# Side-chain swaps in a nanobody against an SseB domain protein

The target is a bacterial SseB protein N-terminal domain-containing protein: MDFDQLVAEAQFGQSKTGEHALWKAALTLDRWYFLGAGQDDDVEPMFAQHDGKTHLLAFTDEDRAQAMAEQLEQRSGSRPAILHMDVPDAIDYLRVLDEDGQVAGVHFNNGAHAFGESLVNIIEMSKRYRG

The starting binder is a 125-residue nanobody: QVQLVETGGGLVQAGGSLRLSCAASGRTISTFTMAWFRQAPGTEREFVALIDKDGDASYADSVKGRFVISRDNDKNMAYLQMNSLKSEDTAIYYCGARVAFGGTQGRRADKIHYWGQGTQVTVSS

Predicted structure:
Amino acid sequence: MDFDQLVAEAQFGQSKTGEHALWKAALTLDRWYFLGAGQDDDVEPMFAQHDGKTHLLAFTDEDRAQAMAEQLEQRSGSRPAILHMDVPDAIDYLRVLDEDGQVAGVHFNNGAHAFGESLVNIIEMSKRYRG
Amino acid sequence: QVQLVETGGGLVQAGGSLRLSCAASGRTISTFTMAWFRQAPGTEREFVALIDKDGDASYADSVKGRFVISRDNDKNMAYLQMNSLKSEDTAIYYCGARVAFGGTQGRRADKIHYWGQGTQVTVSS
């Protein structure tokens, strides 16, 4: 699945069909990937600020997570770990974040083809596409 | 939302045994790491045991060989079998649940996503 193309099609057409295709693809993946800060039992997923709000930083595949980890290592001298979750487990984690109230959404894939959505909307879409 | 309710606490003589139960509702525990923590008056909540979604268990040094954690996903339950109890084991015992990332555990209280209300265990000499 080419998420860069799905993002481009969703943005270019500005249509509900393109947005549905993008999110259906993301939500029907086997797993999502994350960056981990800290070591051992202290490892936490990394978050980012977008429009002044905290978002969970996520990736649709391991190669994209590794590329971001390399960029961060070049800036800071420390390479984040790569974490993963099966998507149903990730949705459970989004429910935890939503209940806590400190995280606004998820930001996928960082960079030119990044895409994101609020926690509530992703959880709601997951009911449609994964049942 | 996951709700956790502990049962099985009580008064027991030193050297005795108790089995604590943690009933979960709201969602299945099959995706969660389940844990037990305890808190004595004037102390912070301390890790006792955990069991991950694959059934692999981990224990605090102070309870190794005496306590056994287990889970039954079909009944949506976690358990703590406590043997050879000592007065130092007197505490409120809390069941906890967390969503785990690959490569991480949940031995720290601040990593627990859901807590029960606790059950008192008192070990008399």

The site combines an acidic loop (D40 to P45), strand residues including L83, M85 and D86, and a helical stretch carrying D89, D92, Y93, V96 and E99. The nanobody's third binding loop, CDR3, lies across the hydrophobic middle and reaches the acidic loop, while CDR1 and CDR2 meet the helix. Numbering is sequential along each chain and follows no antibody scheme.

All structures and effects described here are predictions from a structural model, plausible but untested by experiment. Each design makes one swap in the parent, the best design so far, and is compared with it.

## S30R

What does arginine do in place of S30 in CDR1?

Prediction: Predicted affinity is about the same, and the parent stays. Neither side chain makes lasting contact with the target, and a new contact elsewhere, between binder Q105 and target D41, brings no evident benefit.

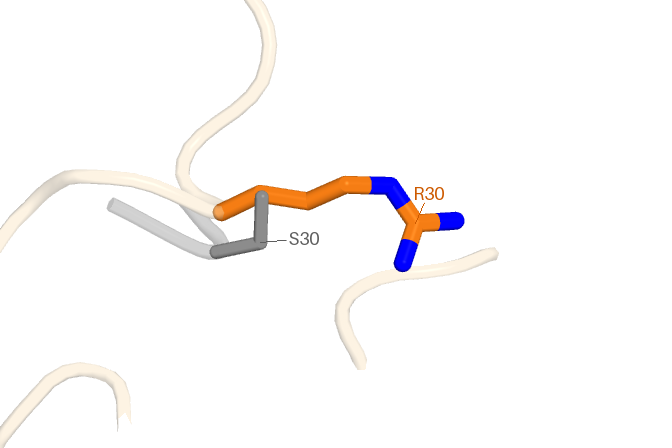
S30R, with the old side chain in gray and the new in orange; target residues, blue in these close-ups, are too distant to appear here. These views use one predicted model apiece and draw its polar contacts as dashes; the description keeps to bonds found in a majority of the models.

## Y114V

What if Y114 in CDR3 becomes valine?

Prediction: The swap is predicted to weaken binding, so tyrosine stays. It rests against target V96 and E99 and hydrogen-bonds to E99. Valine lacks both the reach and the hydroxyl, which may be why this design cannot be placed reliably on the target.

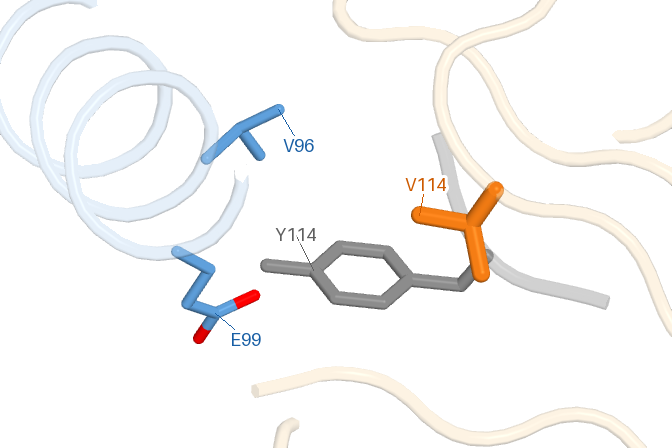
Y114V with target V96 and E99.

## G102R

How does arginine fare in place of G102 in CDR3?

Prediction: Predicted affinity increases, and this design becomes the parent. Arginine keeps glycine's backbone hydrogen bond with target H84, while its side chain lies against H84 and forms a salt bridge with D86. These additions apparently outweigh a lost contact between binder T104 and target V43.

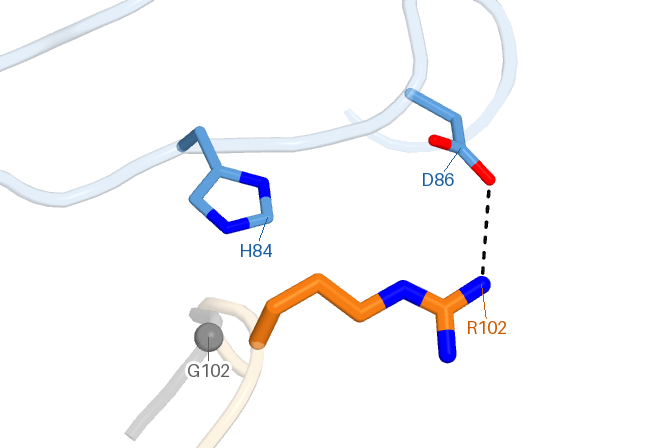
G102R with target H84 and D86.

## A100V

What happens when A100 in CDR3 becomes valine?

Prediction: Predicted affinity decreases, and alanine remains. Both residues only graze target M85, so the contacts do not explain the difference.

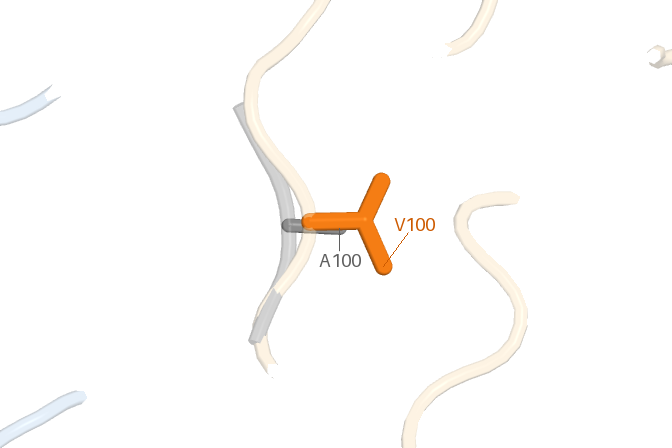
A100V, with no target residue close enough to draw.

## D110K

What follows from reversing the charge of D110 in CDR3?

Prediction: Binding is predicted to weaken, and the swap is dropped. Neither residue holds a target contact, but the nanobody shifts. Binder R102 loses its salt bridge to target D86, and binder R108 loses both its packing and its salt bridge with target D42. The aspartate may help position the loop.

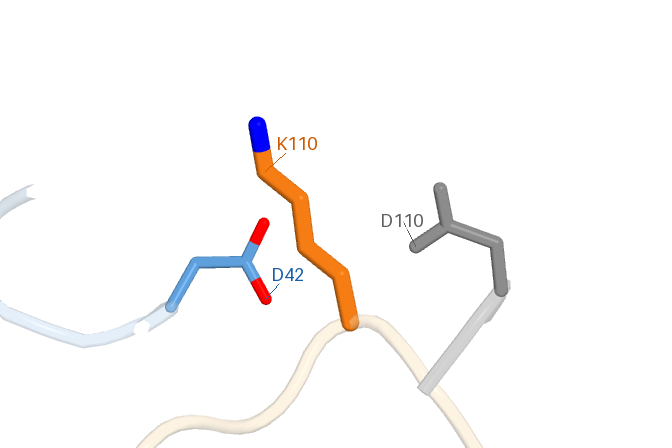
D110K near target D42, with the old binder laid onto the new pose.

## T31S

Does it matter whether CDR1 has threonine or serine at position 31?

Prediction: Serine is predicted to strengthen binding and joins R102 in the parent. Threonine touches target D89 and hydrogen-bonds to D92, whereas serine touches and hydrogen-bonds to both. Losing the methyl group probably lets this residue settle between the two acids.

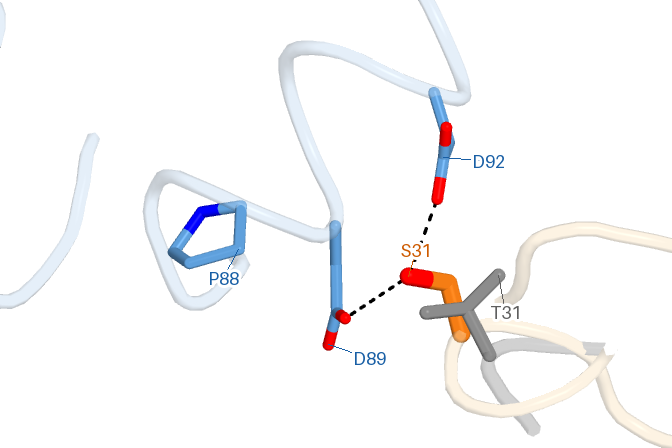
T31S with target P88, D89 and D92.

## R102K

How does lysine compare with arginine at binder position 102?

Prediction: Predicted affinity decreases, so R102 stays. Lysine preserves the contacts with target H84 but loses the salt bridge to D86. Since the charge is the same, arginine's longer reach and broader tip are the likely difference.

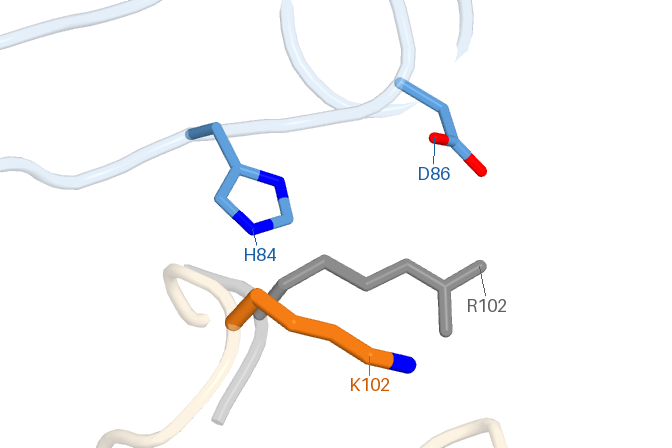
R102K with target H84 and D86.

## K53R

What about the opposite exchange at K53 in CDR2?

Prediction: Arginine is predicted to weaken binding and is not kept. In this parent, lysine forms salt bridges with both target D86 and D89, while arginine engages only D89. Binder S31 also loses its hydrogen bond to D89 and its packing against D92, suggesting that the larger group disturbs their shared site.

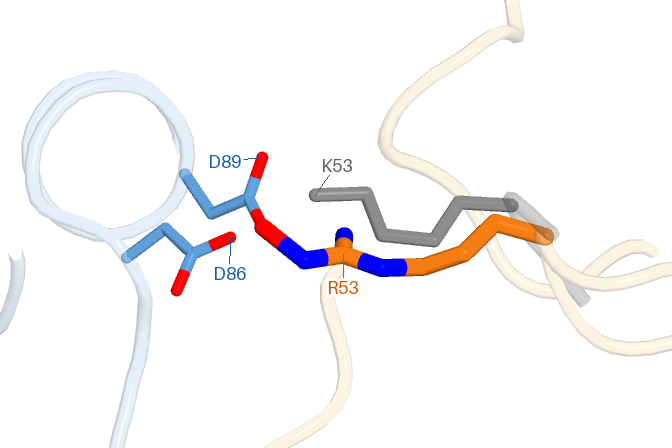
K53R with target D86 and D89.

## V99I

What does one extra carbon do at V99 in CDR3?

Prediction: With isoleucine, predicted affinity decreases, and the parent stands. Valine nestles against target M85, D89, D92 and Y93. Isoleucine loses the D89 contact despite being larger, so this space seems better shaped for valine.

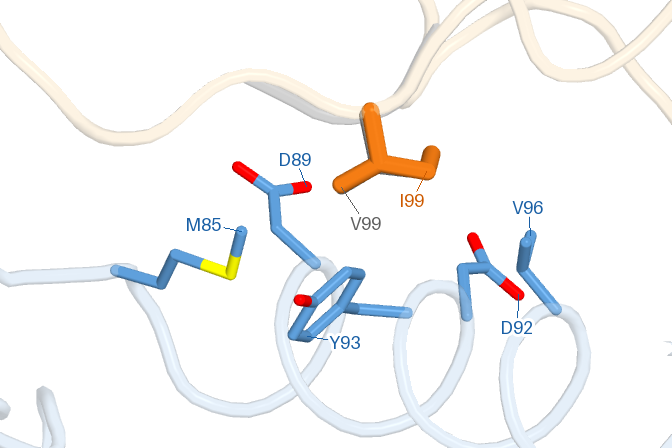
V99I with target M85, D89, D92, Y93 and V96.

## K111M

What if methionine replaces K111 in CDR3?

Prediction: Predicted affinity decreases sharply, and lysine is retained. Methionine still lies against target D42 and E44 and adds V43, but cannot form lysine's salt bridge with E44.

Elsewhere, binder R108 loses its salt bridge to target D42 and its contact with D41, and binder V99 parts from target D89. Binder Q105 and R107 gain backbone hydrogen bonds to the acidic loop, but these appear to be a poor substitute for paired charges.

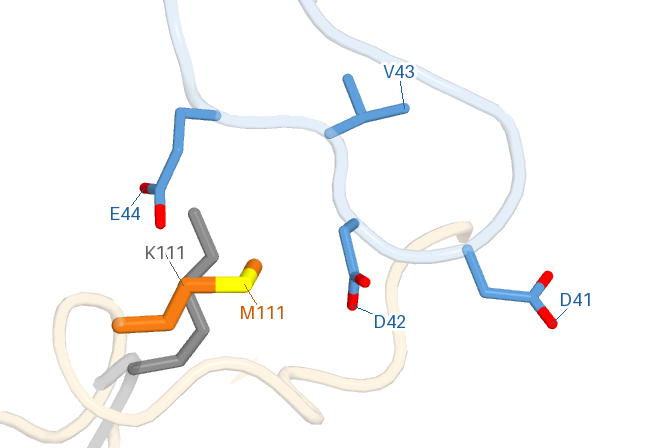
K111M with target D41, D42, V43 and E44.

## R107H

What is the effect of histidine at R107 in CDR3?

Prediction: The swap is predicted to weaken binding and is set aside. The backbone of R107 hydrogen-bonds to target D41, which histidine only brushes. Binder K111 gains a salt bridge to target D42, but binder D110 also comes near that acid, where the like charges may repel.

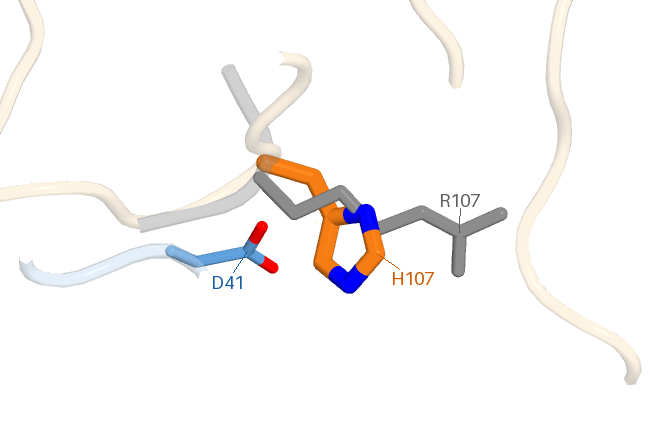
R107H with target D41.

## A100N

How does asparagine fare at binder A100?

Prediction: Predicted affinity is essentially unchanged, and the parent keeps alanine. Both residues just skim target M85. Since asparagine is tolerated, valine's earlier cost may reflect branching next to the backbone more than size.

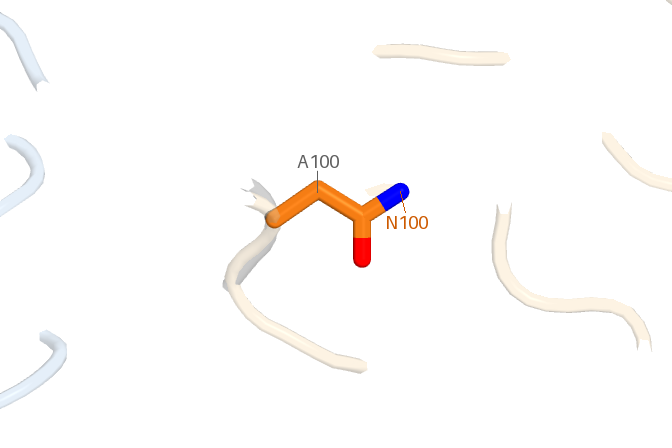
A100N, with no target residue near enough to show.

## R107S

What if binder R107 becomes serine?

Prediction: A large decrease in predicted affinity rules this swap out. The backbone hydrogen bond to target D41 disappears, and serine finds no stable contact of its own. Binder V99 also loses touch with target D89, although binder R27 gains a hydrogen bond to the backbone of target D92.

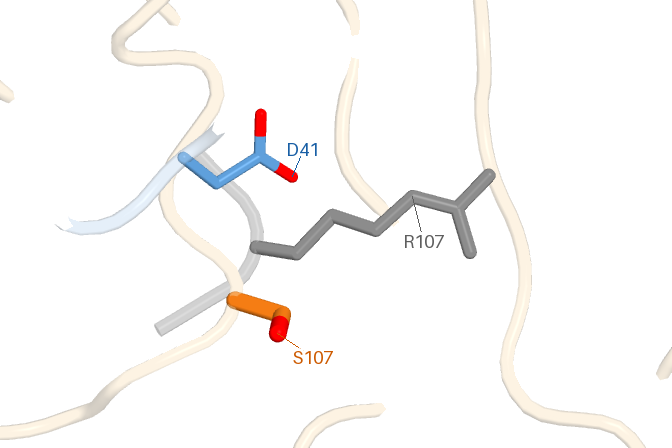
R107S with target D41.

## Q105Y

What does tyrosine do in place of Q105 in CDR3?

Prediction: It is predicted to weaken binding, so glutamine stays. In the parent, the Q105 backbone hydrogen-bonds to target D41, which tyrosine scarcely touches. Binder D110 also approaches the like charge of target D42.

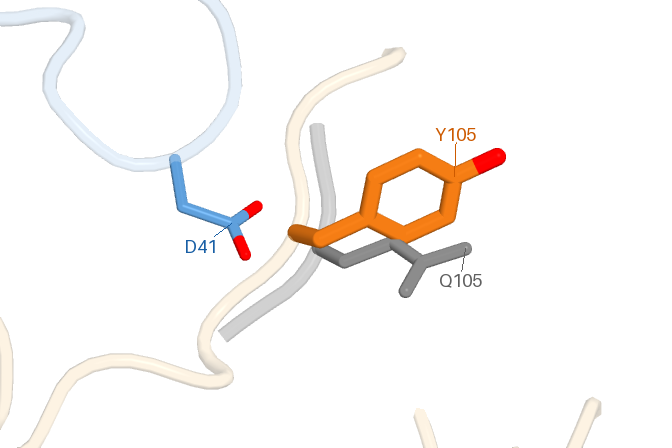
Q105Y with target D41.

## Q105L

How does leucine fare at the same position?

Prediction: Predicted affinity decreases, leaving the parent in place. Leucine also gives up the backbone hydrogen bond and makes only glancing contact with target D41. Both swaps suggest that flexible, polar glutamine suits this acidic loop better than a more hydrophobic residue.

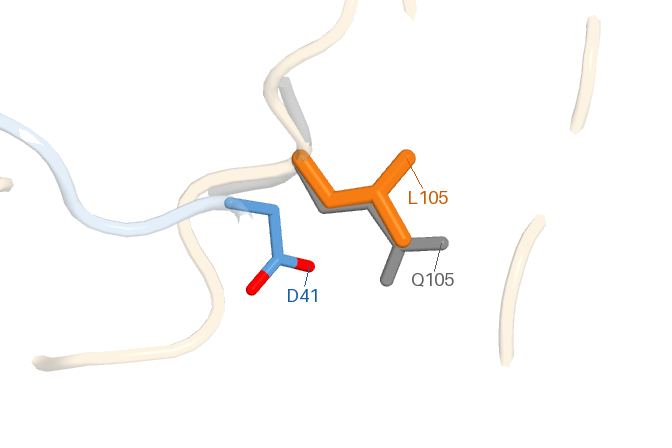
Q105L with target D41.

## K53Y

What happens with tyrosine at K53 in CDR2?

Prediction: Binding is predicted to weaken greatly, and lysine remains. Tyrosine cannot reproduce the salt bridges to target D86 and D89, a likely cause of the loss. The modelled complex is too uncertain to assign new contacts.

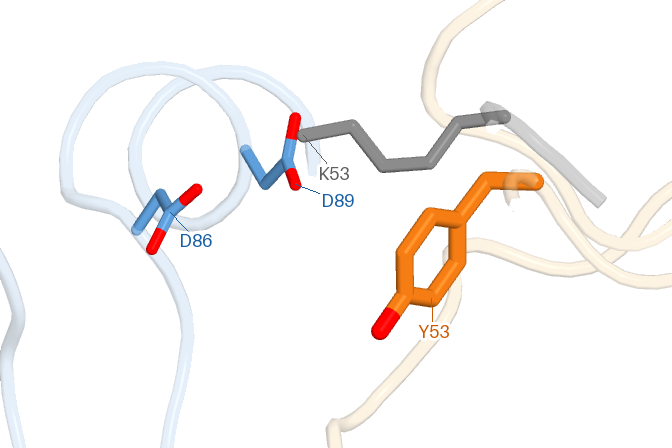
K53Y with target D86 and D89.

## R107L

What does leucine do at binder R107?

Prediction: Predicted affinity decreases steeply, and arginine stays. No dependable binding arrangement emerges to compare with the parent's backbone hydrogen bond to target D41. Histidine, serine and leucine all give up arginine's full positive charge, which may help hold this stretch near the acidic loop.

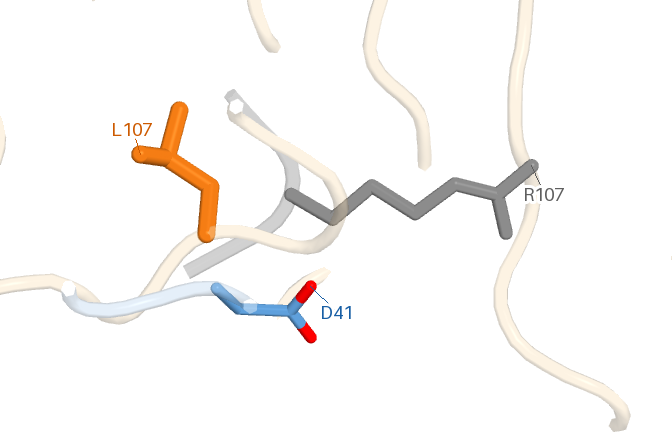
R107L with target D41.

## G103P

What if proline replaces G103 in CDR3?

Prediction: The swap is predicted to strengthen binding greatly and is carried forward. Neither residue has a persistent target contact, but the surroundings change. Binder R98 gains a salt bridge with target E44, binder T104 hydrogen-bonds to target D41, and binder Q105 hydrogen-bonds to the D41 backbone.

In exchange, binder K53 loses its salt bridge to target D86, V99 its contact with target D89, and R102 its backbone hydrogen bond with target H84. Proline restricts the backbone, so it may hold CDR3 in a shape that fits the acidic loop.

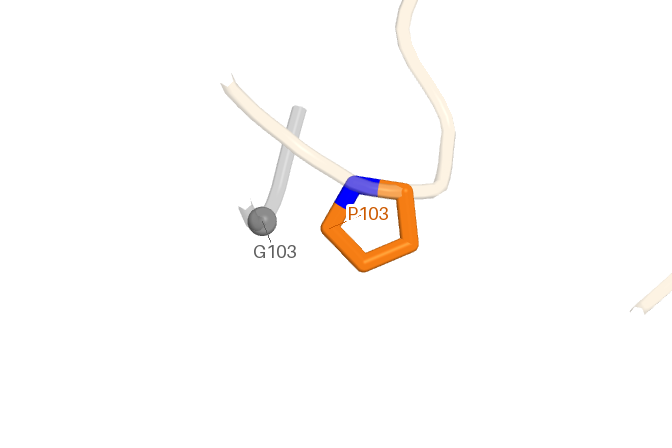
G103P, with the old binder laid onto the new pose and no target residue close enough to draw.

## T31S/G102R/G103P

The best design overall carries T31S/G102R/G103P: QVQLVETGGGLVQAGGSLRLSCAASGRTISSFTMAWFRQAPGTEREFVALIDKDGDASYADSVKGRFVISRDNDKNMAYLQMNSLKSEDTAIYYCGARVAFRPTQGRRADKIHYWGQGTQVTVSS

Its predicted affinity is far higher than that of the starting nanobody, and its interface is modelled with confidence.

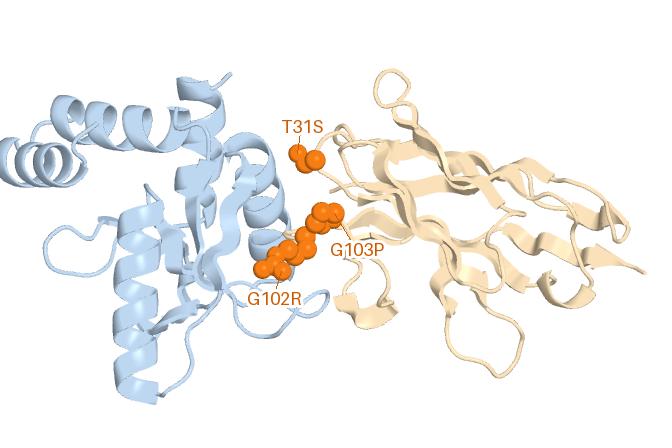
The whole final complex, with the target pale blue, the binder pale orange and the T31S/G102R/G103P side chains as orange spheres.

## What does this target want from a binder?

The predictions favor a hydrophobic center flanked by positive and hydrogen-bonding groups. At the center, binder V99 fits against target M85, D92 and Y93. Binder F101, never swapped, covers target F34, P45, L83, M85 and Y93.

Along the helix, they favor a small hydroxyl at binder position 31 for target D89 and D92, lysine at 53 for D89, and tyrosine at 114 for V96 and E99. Binder R27 and H113 also contact this helix, though neither is varied.

At the acidic loop, binder R98 and K111 pair with target E44, binder R108 pairs with D42, and the polar binder residues T104 and Q105 hydrogen-bond to D41. Proline at 103, arginine at 107 and aspartate at 110 are favored too, perhaps for how they position CDR3. Arginine is preferred at 102, although in the final complex it rests on target V43 and no longer pairs with D86.

The predictions argue against removing the positive charge at binder positions 53, 107 or 111, placing tyrosine or leucine at 105, or using valine at 100 or 114. Even the conservative K53R and V99I lower predicted affinity. Extra positive charge is not enough on this acidic target: it is predicted to strengthen binding at 102, make little difference at 30 and weaken binding at 110.